The binder covered a patch of β-sheet and the neighbouring loops and helix on small ribosomal subunit protein bS6 from Alphaproteobacteria, a surface that mixes hydrophobic side chains with charged ones. The binder was a nanobody, numbered here sequentially along its chain. All structures and binding outcomes below came from computational prediction, not from experiment.

Target sequence: MAFYETVFIVRQDVSAKQVEAITEELSNIIVEGGGRVAKNEYWGLRQLAYRIQKNRKGHYVLLAIDAPSEAVKEMERRARLNEDIIRIMTVRTEELEEGPSVVMRAKTERGGRGRPRFERERGERRERPERRAE

Starting nanobody: QVQLVESGGGLVQAGDSLRLSCAASGRRIVLLANGWFRQAPGKERERVASIDNFDGSTDYADSVKGRFTISRDNAKRTLYLQMNTLKPEDTAVYYCAAEYNFRWAYWGQGTQVTVSS

Predicted starting complex, target first:
């Protein structure tokens, strides 16, 4: 048993209901392998750094996982076979956040960290950091 | 929490090269991207370069394209910025940053780069 964070990206033209179904499918694989998903967190439909399989955006989902490594490996294996999942990344972590992410609850603002932060708002800013190159 | 520490800054002459390093430590989480930002006196902080952690794609500010290269070593948890053909305009404090949940949430304290003509 160990702790993991997984972020996966679903192609943009999948409905919110289908994203939920995919999230449940991956969570069920973890449970079947003797683990649990302590949290899932939808990070939104977001612009990709580079076009992936002709997608310019993707649905980002975070899973906080407490599971045997074999359950996580099987979840990743099945995720890579799912045509709606365009990317998946998992890291082993020392501690799970079970509530909303620290970024979402705590000030991550420049005043507390000594650097200005660029806002990421829907459809708004004409001024932002340089976009990721293609 | 994630901690970032930059190193490798210094005083150099125009045309020189310099390599910055950023060592990451602390809690491991899925970071979406890593990047280098800089701030010159009296100016707003600007993104210099970034690397996407999912596919490795890179992005550069126009002012540094062709001269700077971002890279990373995941085994060492270290981000690099190779800065070639430095100009006085590159003088700034350079910051390493990491993106989590679509915010540049983690920052180093910065390293000074000064390019004299």
């Amino acid at each position: 048993m160990a702790f993991y964070e997984t972020v996966f990206i679903v192609r943009q033209d999948v409905s919110a209901k289908q994203v939920e179904a995919i999230t449940e499918e991956l969570s069920n694989i973890i449970v079947e392998g003797g683990g649990r998903v302590a949290k899932n967190e939808y990070w939104g439909l977001r612009q990709l750094a580079y076009r992936i399989q002709k997608n310019r955006k993707g649905h980002y989902v975070l899973l906080a996982i407490d599971a045997p490594s074999e359950a996580v490996k099987e979840m990743e294996r099945r995720a890579r076979l799912n045509e709606d999942i365009i990317r998946i990344m998992t890291v082993r972590t020392e501690e799970l956040e079970e509530g909303p992410s620290v970024v979402m609850r705590a000030k991550t603002e420049r005043g507390g960290r000594g650097r200005p932060r660029f806002e990421r708002e829907r459809g708004e800013r004409r001024e932002r950091p340089e976009r990721r190159a293609e | 929490q994630v901690q970032l520490v930059e190193s490798g800054g210094g005083l150099v002459q125009a045309g020189d090269s310099l390599r910055l390093s950023c060592a990451a430590s602390g809690r491991r989480i899925v970071l979406l991207a890593n990047g280098w930002f800089r701030q010159a006196p009296g100016k707003e902080r600007e993104r210099v370069a970034s690397i996407d952690n999912f596919d490795g794609s890179t992005d550069y500010a126009d002012s540094v394209k062709g001269r700077f290269t971002i890279s990373r070593d995941n085994a060492k948890r270290t981000l690099y910025l190779q800065m070639n053909t430095l100009k006085p305009e590159d003088t700034a404090v350079y910051y390493c940053a990491a993106e989590y949940n679509f915010r540049w949430a983690y920052w180093g304290q910065g390293t000074q780069v000064t390019v004299s003509s």

All three binding loops reached the target. In CDR1, V30 lay against target E5, V7, M89 and V91. In CDR2, F54 met target V7, I9, R87 and M89, and in CDR3, F102 rested on target W43, R46 and Y60. Each trial made one replacement in the working design, meaning the best design so far, and was judged against it.

## Trial 1: S57R

S57 in CDR2 touched target Y50. With arginine there, predicted affinity increased, and S57R entered the working design. R57 still met Y50, perhaps covering the ring better with its longer side chain. The binder also shifted, gaining a salt bridge from R28 to target E94 and losing a hydrogen bond from Y100 to target E5, so the benefit may have been indirect.

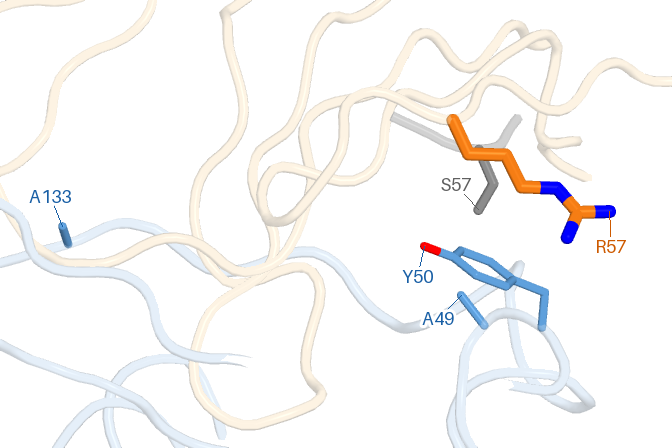
S57R, with the old side chain gray, the new one orange, and target A49, Y50 and A133 blue. These views use one predicted model apiece and draw its polar contacts as dashes; the discussion ignores those that don't recur across predictions.

## Trial 2: W104Y

Tyrosine replaced W104, a CDR3 residue with no consistent target contact. Computed binding went down sharply, and the variant could not be placed reliably on the target. The contacts did not explain this, though tryptophan may have supported the loop's shape.

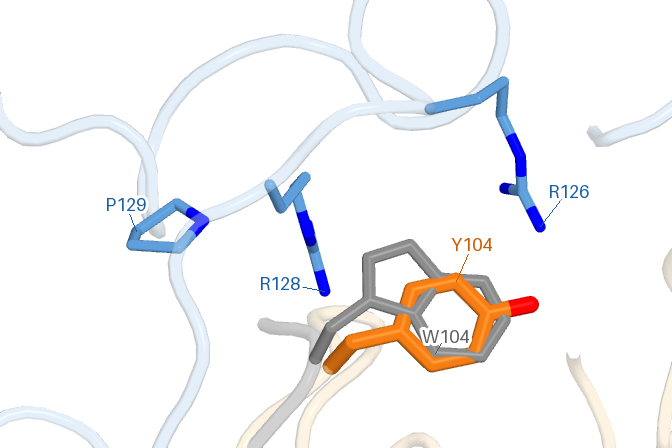
W104Y overlaid on the earlier design's pose, with target R126, R128 and P129.

## Trial 3: R28P

R28 in CDR1 made backbone hydrogen bonds to target T93 and E94, plus a salt bridge to E94. Proline was predicted to be deleterious. It touched both residues but kept only the bond to T93. Its ring restricts backbone geometry, which may have suited this loop poorly.

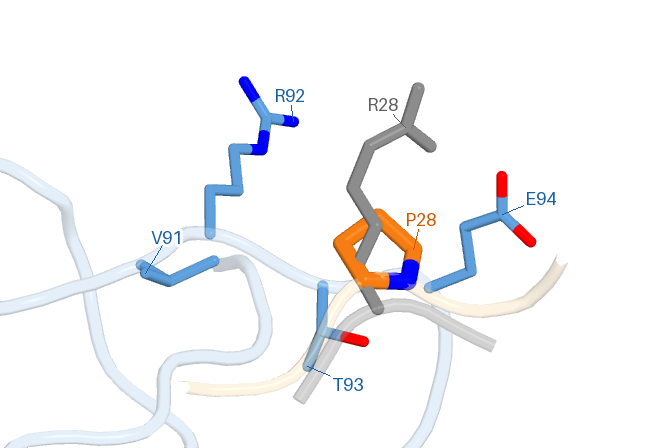
R28P beside target V91, R92, T93 and E94.

## Trial 4: R57K

R57, lying against target Y50, was exchanged for lysine. Predicted binding was essentially unchanged, and arginine stayed. Lysine also reached Y50, suggesting that the contact did not require arginine's guanidinium group.

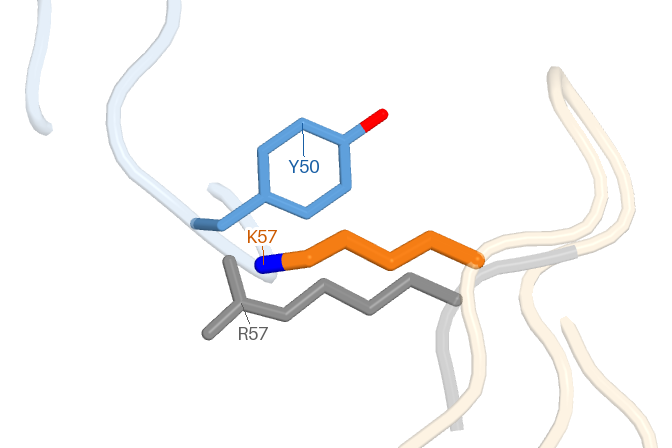
R57K next to target Y50.

## Trial 5: W104D

Aspartate took the place of binder W104, which had no steady partner on the target. Predicted affinity fell steeply, and no dependable binding arrangement emerged. As with tyrosine, a plausible cause was the loss of the large indole ring's support within the nanobody.

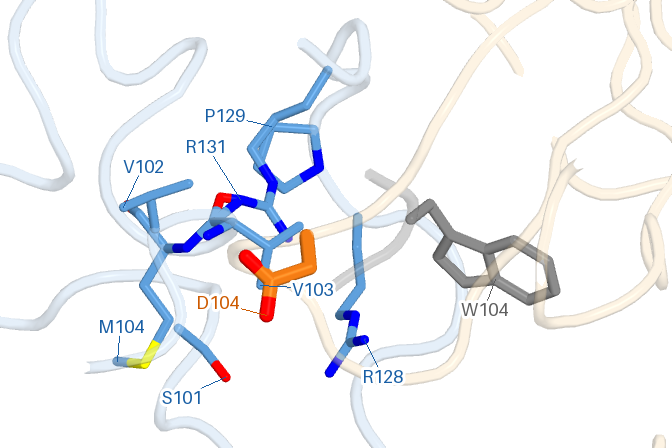
W104D superimposed on the earlier design's pose, with target residues including V102, V103 and R128.

## Trial 6: A105S

A105 in CDR3 touched V103 on a target helix. Serine reduced predicted binding and was not kept. It made no lasting target contact, and as the binder moved, I29 left target E5 and L32 left target W43. A hydroxyl may have been a poor neighbour for valine in this arrangement.

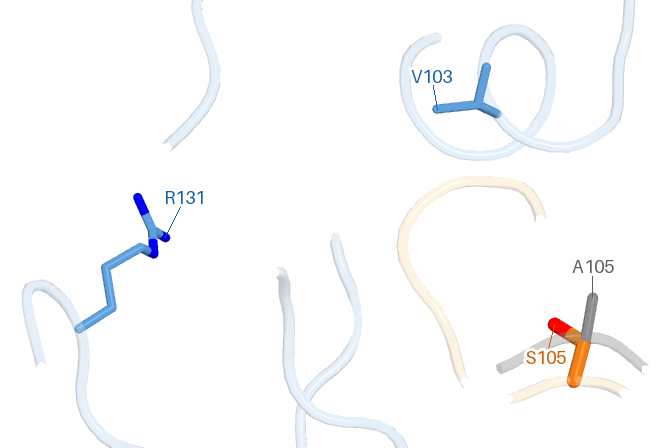
A105S with target V103 and R131.

## Trial 7: F54L

F54 in CDR2 sat among target V7, I9, Y60, R87, I88 and M89. Replacing it with leucine caused a large decrease in predicted affinity and left the binder's placement uncertain. Leucine is hydrophobic too, but probably could not fill the space occupied by the broad, flat ring.

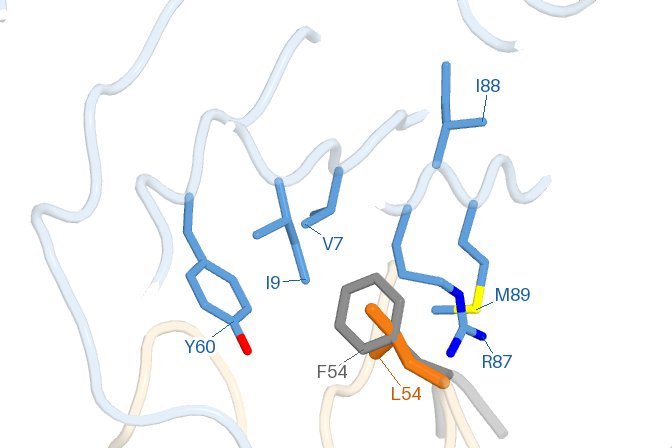
F54L amid target V7, I9, Y60, R87, I88 and M89.

## Trial 8: R57Y

Tyrosine replaced R57, the neighbour of target Y50. The change was predicted to be neutral, so arginine remained. Y57 touched target A49 and Y50, and new framework contacts with target F118 and E121 brought no net gain. Since arginine, lysine and tyrosine fared alike, their advantage over serine seemed to be size more than charge.

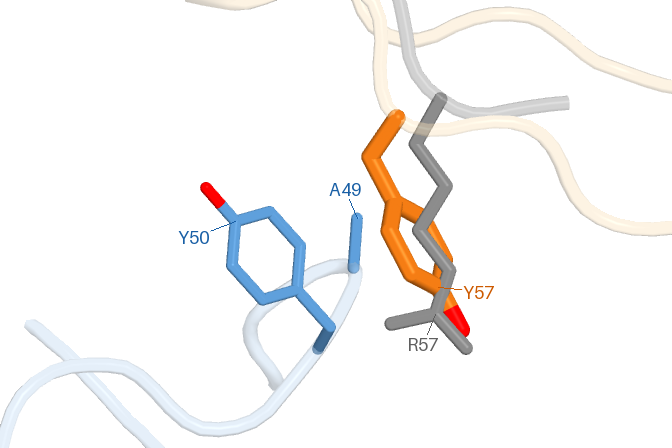
R57Y alongside target A49 and Y50.

## Trial 9: Y100M

Y100 in CDR3 leaned on target W43 and V103. Computed binding went down with methionine, which was discarded. M100 touched target V102 instead, and binder I29 and L32 lost their contacts with target E5 and W43. The flexible, nonpolar chain apparently offered too little in exchange for the ring's contacts.

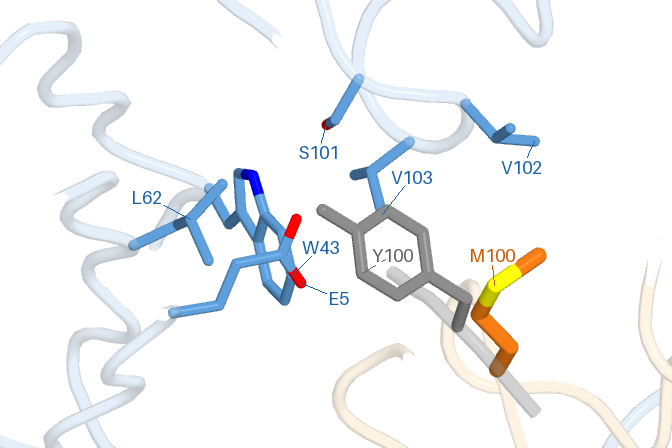
Y100M with target residues including E5, W43, V102 and V103.

## Trial 10: D55E

D55 in CDR2 formed a hydrogen bond with target Y50 and a salt bridge with target R87. Lengthening it to glutamate lowered predicted affinity. E55 kept the salt bridge and touched both residues, but the hydrogen bond disappeared. The shorter aspartate probably held its carboxylate at a distance that served both partners.

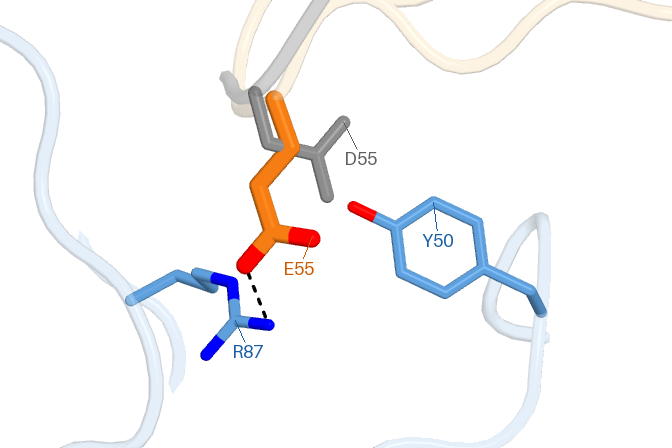
D55E with target Y50 and R87.

## Trial 11: Y100R

Y100, still against target W43 and V103, became arginine. Predicted affinity rose, and Y100R joined S57R in the working design. R100 gave up those contacts for a salt bridge with target E5, while binder N101 and F102 picked up V103. Unlike methionine, arginine could pair with this acidic strand residue, which likely outweighed the lost packing.

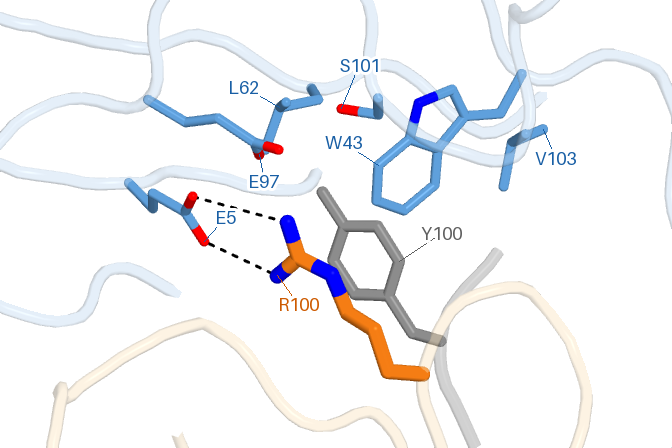
Y100R with target residues including E5, W43, E97 and V103.

## Trial 12: R27Y

R27 in CDR1 hydrogen-bonded to the backbone of target E95 and touched E97. Tyrosine was predicted to be strongly deleterious. It contacted both glutamates and hydrogen-bonded to E97, but the backbone bond was lost, as was the contact of binder F54 with target I88. A flexible, positive side chain probably suited this acidic loop better.

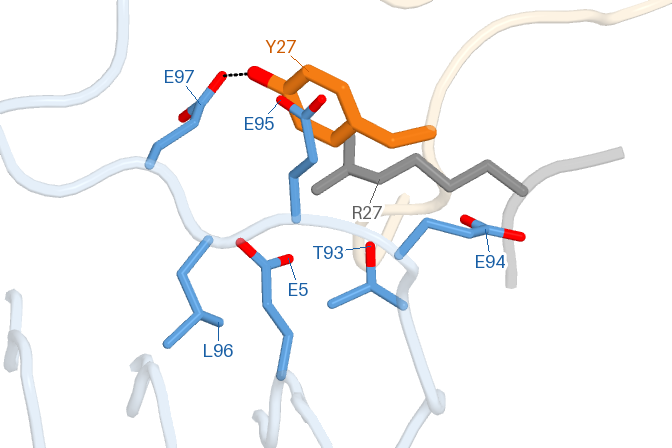
R27Y near target E5 and the stretch from T93 to E97.

## Trial 13: A105D

Binder A105, which by now had no steady target contact, was changed to aspartate. Predicted binding improved, and the replacement was carried forward. D105 found no regular partner either, although R100 gained contact with target W43 and R28 packed against target T93. Local contacts did not explain the gain. Serine had been tried while this position still touched target V103, so the different setting may have mattered.

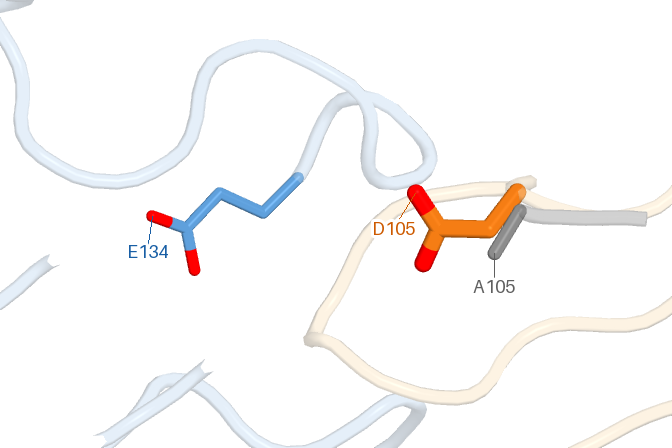
A105D with target E134.

## Trial 14: F54N

Asparagine replaced F54, whose ring still lay among target V7, I9, Y60, R87, I88 and M89. Predicted affinity fell markedly. N54 hydrogen-bonded to R87 and touched M89 but lost the other partners. A polar bond seemed a poor substitute for covering the hydrophobic patch.

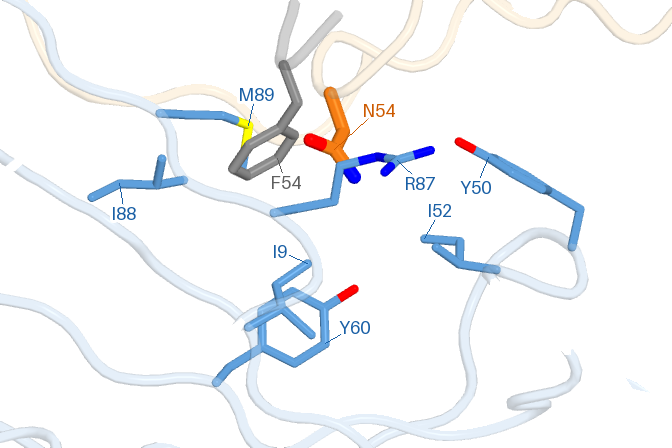
F54N with target residues including I9, Y60, R87 and M89.

## Trial 15: F54I

On that same patch of target sheet, binder F54 was swapped for isoleucine. Computed binding went far down. I54 retained target I9, R87 and M89 but missed V7, Y60 and I88, suggesting that hydrophobicity without the ring's reach was insufficient.

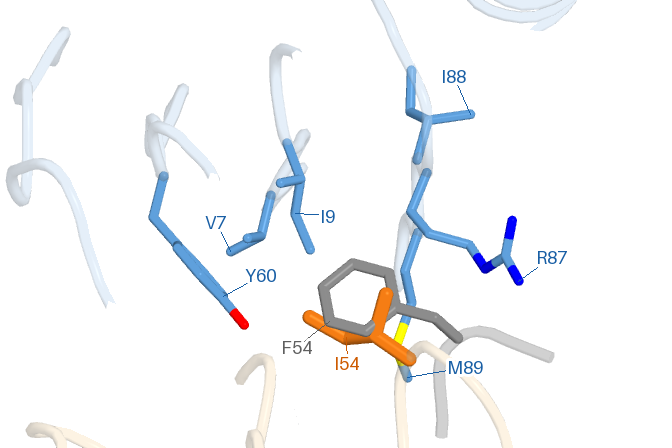
F54I among target V7, I9, Y60, R87, I88 and M89.

## Trial 16: F54V

Valine was placed where F54 spanned the target strands. Predicted binding was greatly reduced. V54 reached only target I9 and R87. Together with leucine, asparagine and isoleucine, it pointed to a need for phenylalanine's size and shape.

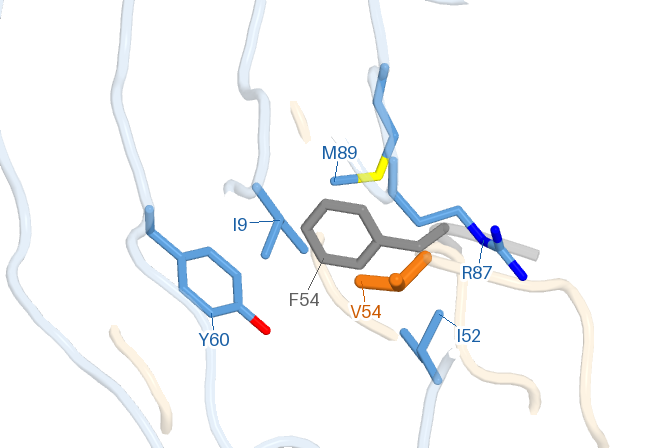
F54V, with the old binder laid onto the new pose, beside target I9, I52, Y60, R87 and M89.

## Trial 17: R28I

Binder R28 touched target T93, bonded to it through the backbone, and formed a salt bridge with target E94. Isoleucine left predicted affinity about the same, and arginine was retained. I28 lost the salt bridge, kept the backbone bond and rested against target V91 and T93. The charge thus appeared replaceable, making backbone restriction the likelier cause of proline's penalty.

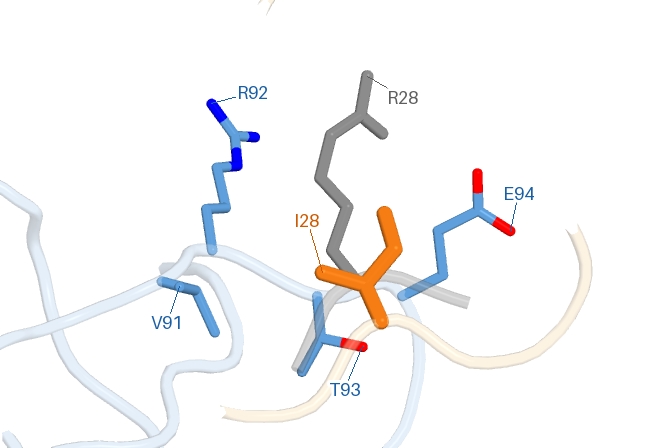
R28I beside target V91, R92, T93 and E94.

## Trial 18: R103F

R103 in CDR3 formed a salt bridge with E130 in the target's tail. Phenylalanine was predicted to be neutral and was not adopted. It lay against target R117 and E119 instead. This highly charged tail may be flexible enough to offer alternative contacts of similar value.

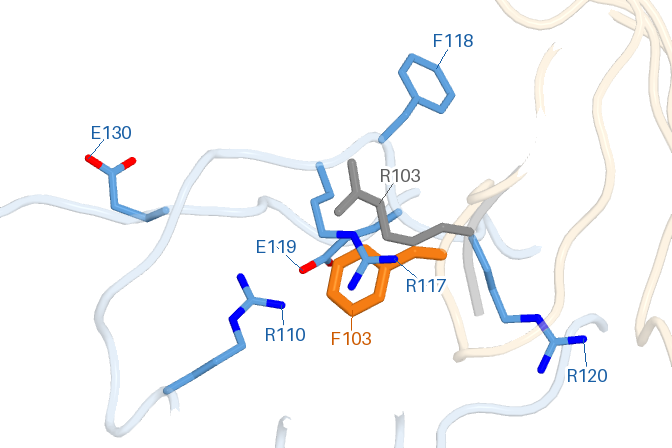
R103F with target residues including R117, F118, E119 and E130.

## The final design and what the target favored

The best design was S57R+Y100R+A105D, with a confidently modelled interface and predicted binding far above that of the start.

Final nanobody: QVQLVESGGGLVQAGDSLRLSCAASGRRIVLLANGWFRQAPGKERERVASIDNFDGRTDYADSVKGRFTISRDNAKRTLYLQMNTLKPEDTAVYYCAAERNFRWDYWGQGTQVTVSS

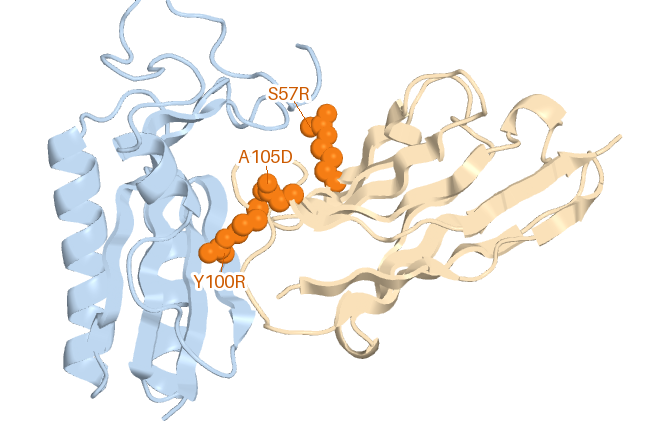
The final complex, with the target pale blue, the binder pale orange and the side chains of S57R+Y100R+A105D as orange spheres.

The predictions favored a binder that covered the target's sheet with hydrophobic side chains. The clearest case was F54, on the patch around target V7, I9, Y60 and M89. Binder V30 on the sheet and F102 against target W43, R46 and Y60 also carried the interface, though neither was varied.

Around this core, the predictions favored matched polar groups: arginine at binder position 100 for target E5, arginine at 27 near the acidic loop, and aspartate at 55 for target Y50 and R87. Binder W104 and D105 were preferred despite lacking steady target contacts. There was more freedom at binder position 57, where several large side chains served, and at 28 and 103, which each accepted a hydrophobic replacement.

They argued against smaller side chains at binder positions 54 and 104, tyrosine at 27, proline at 28, glutamate at 55, methionine at 100 and, in the setting tested, serine at 105.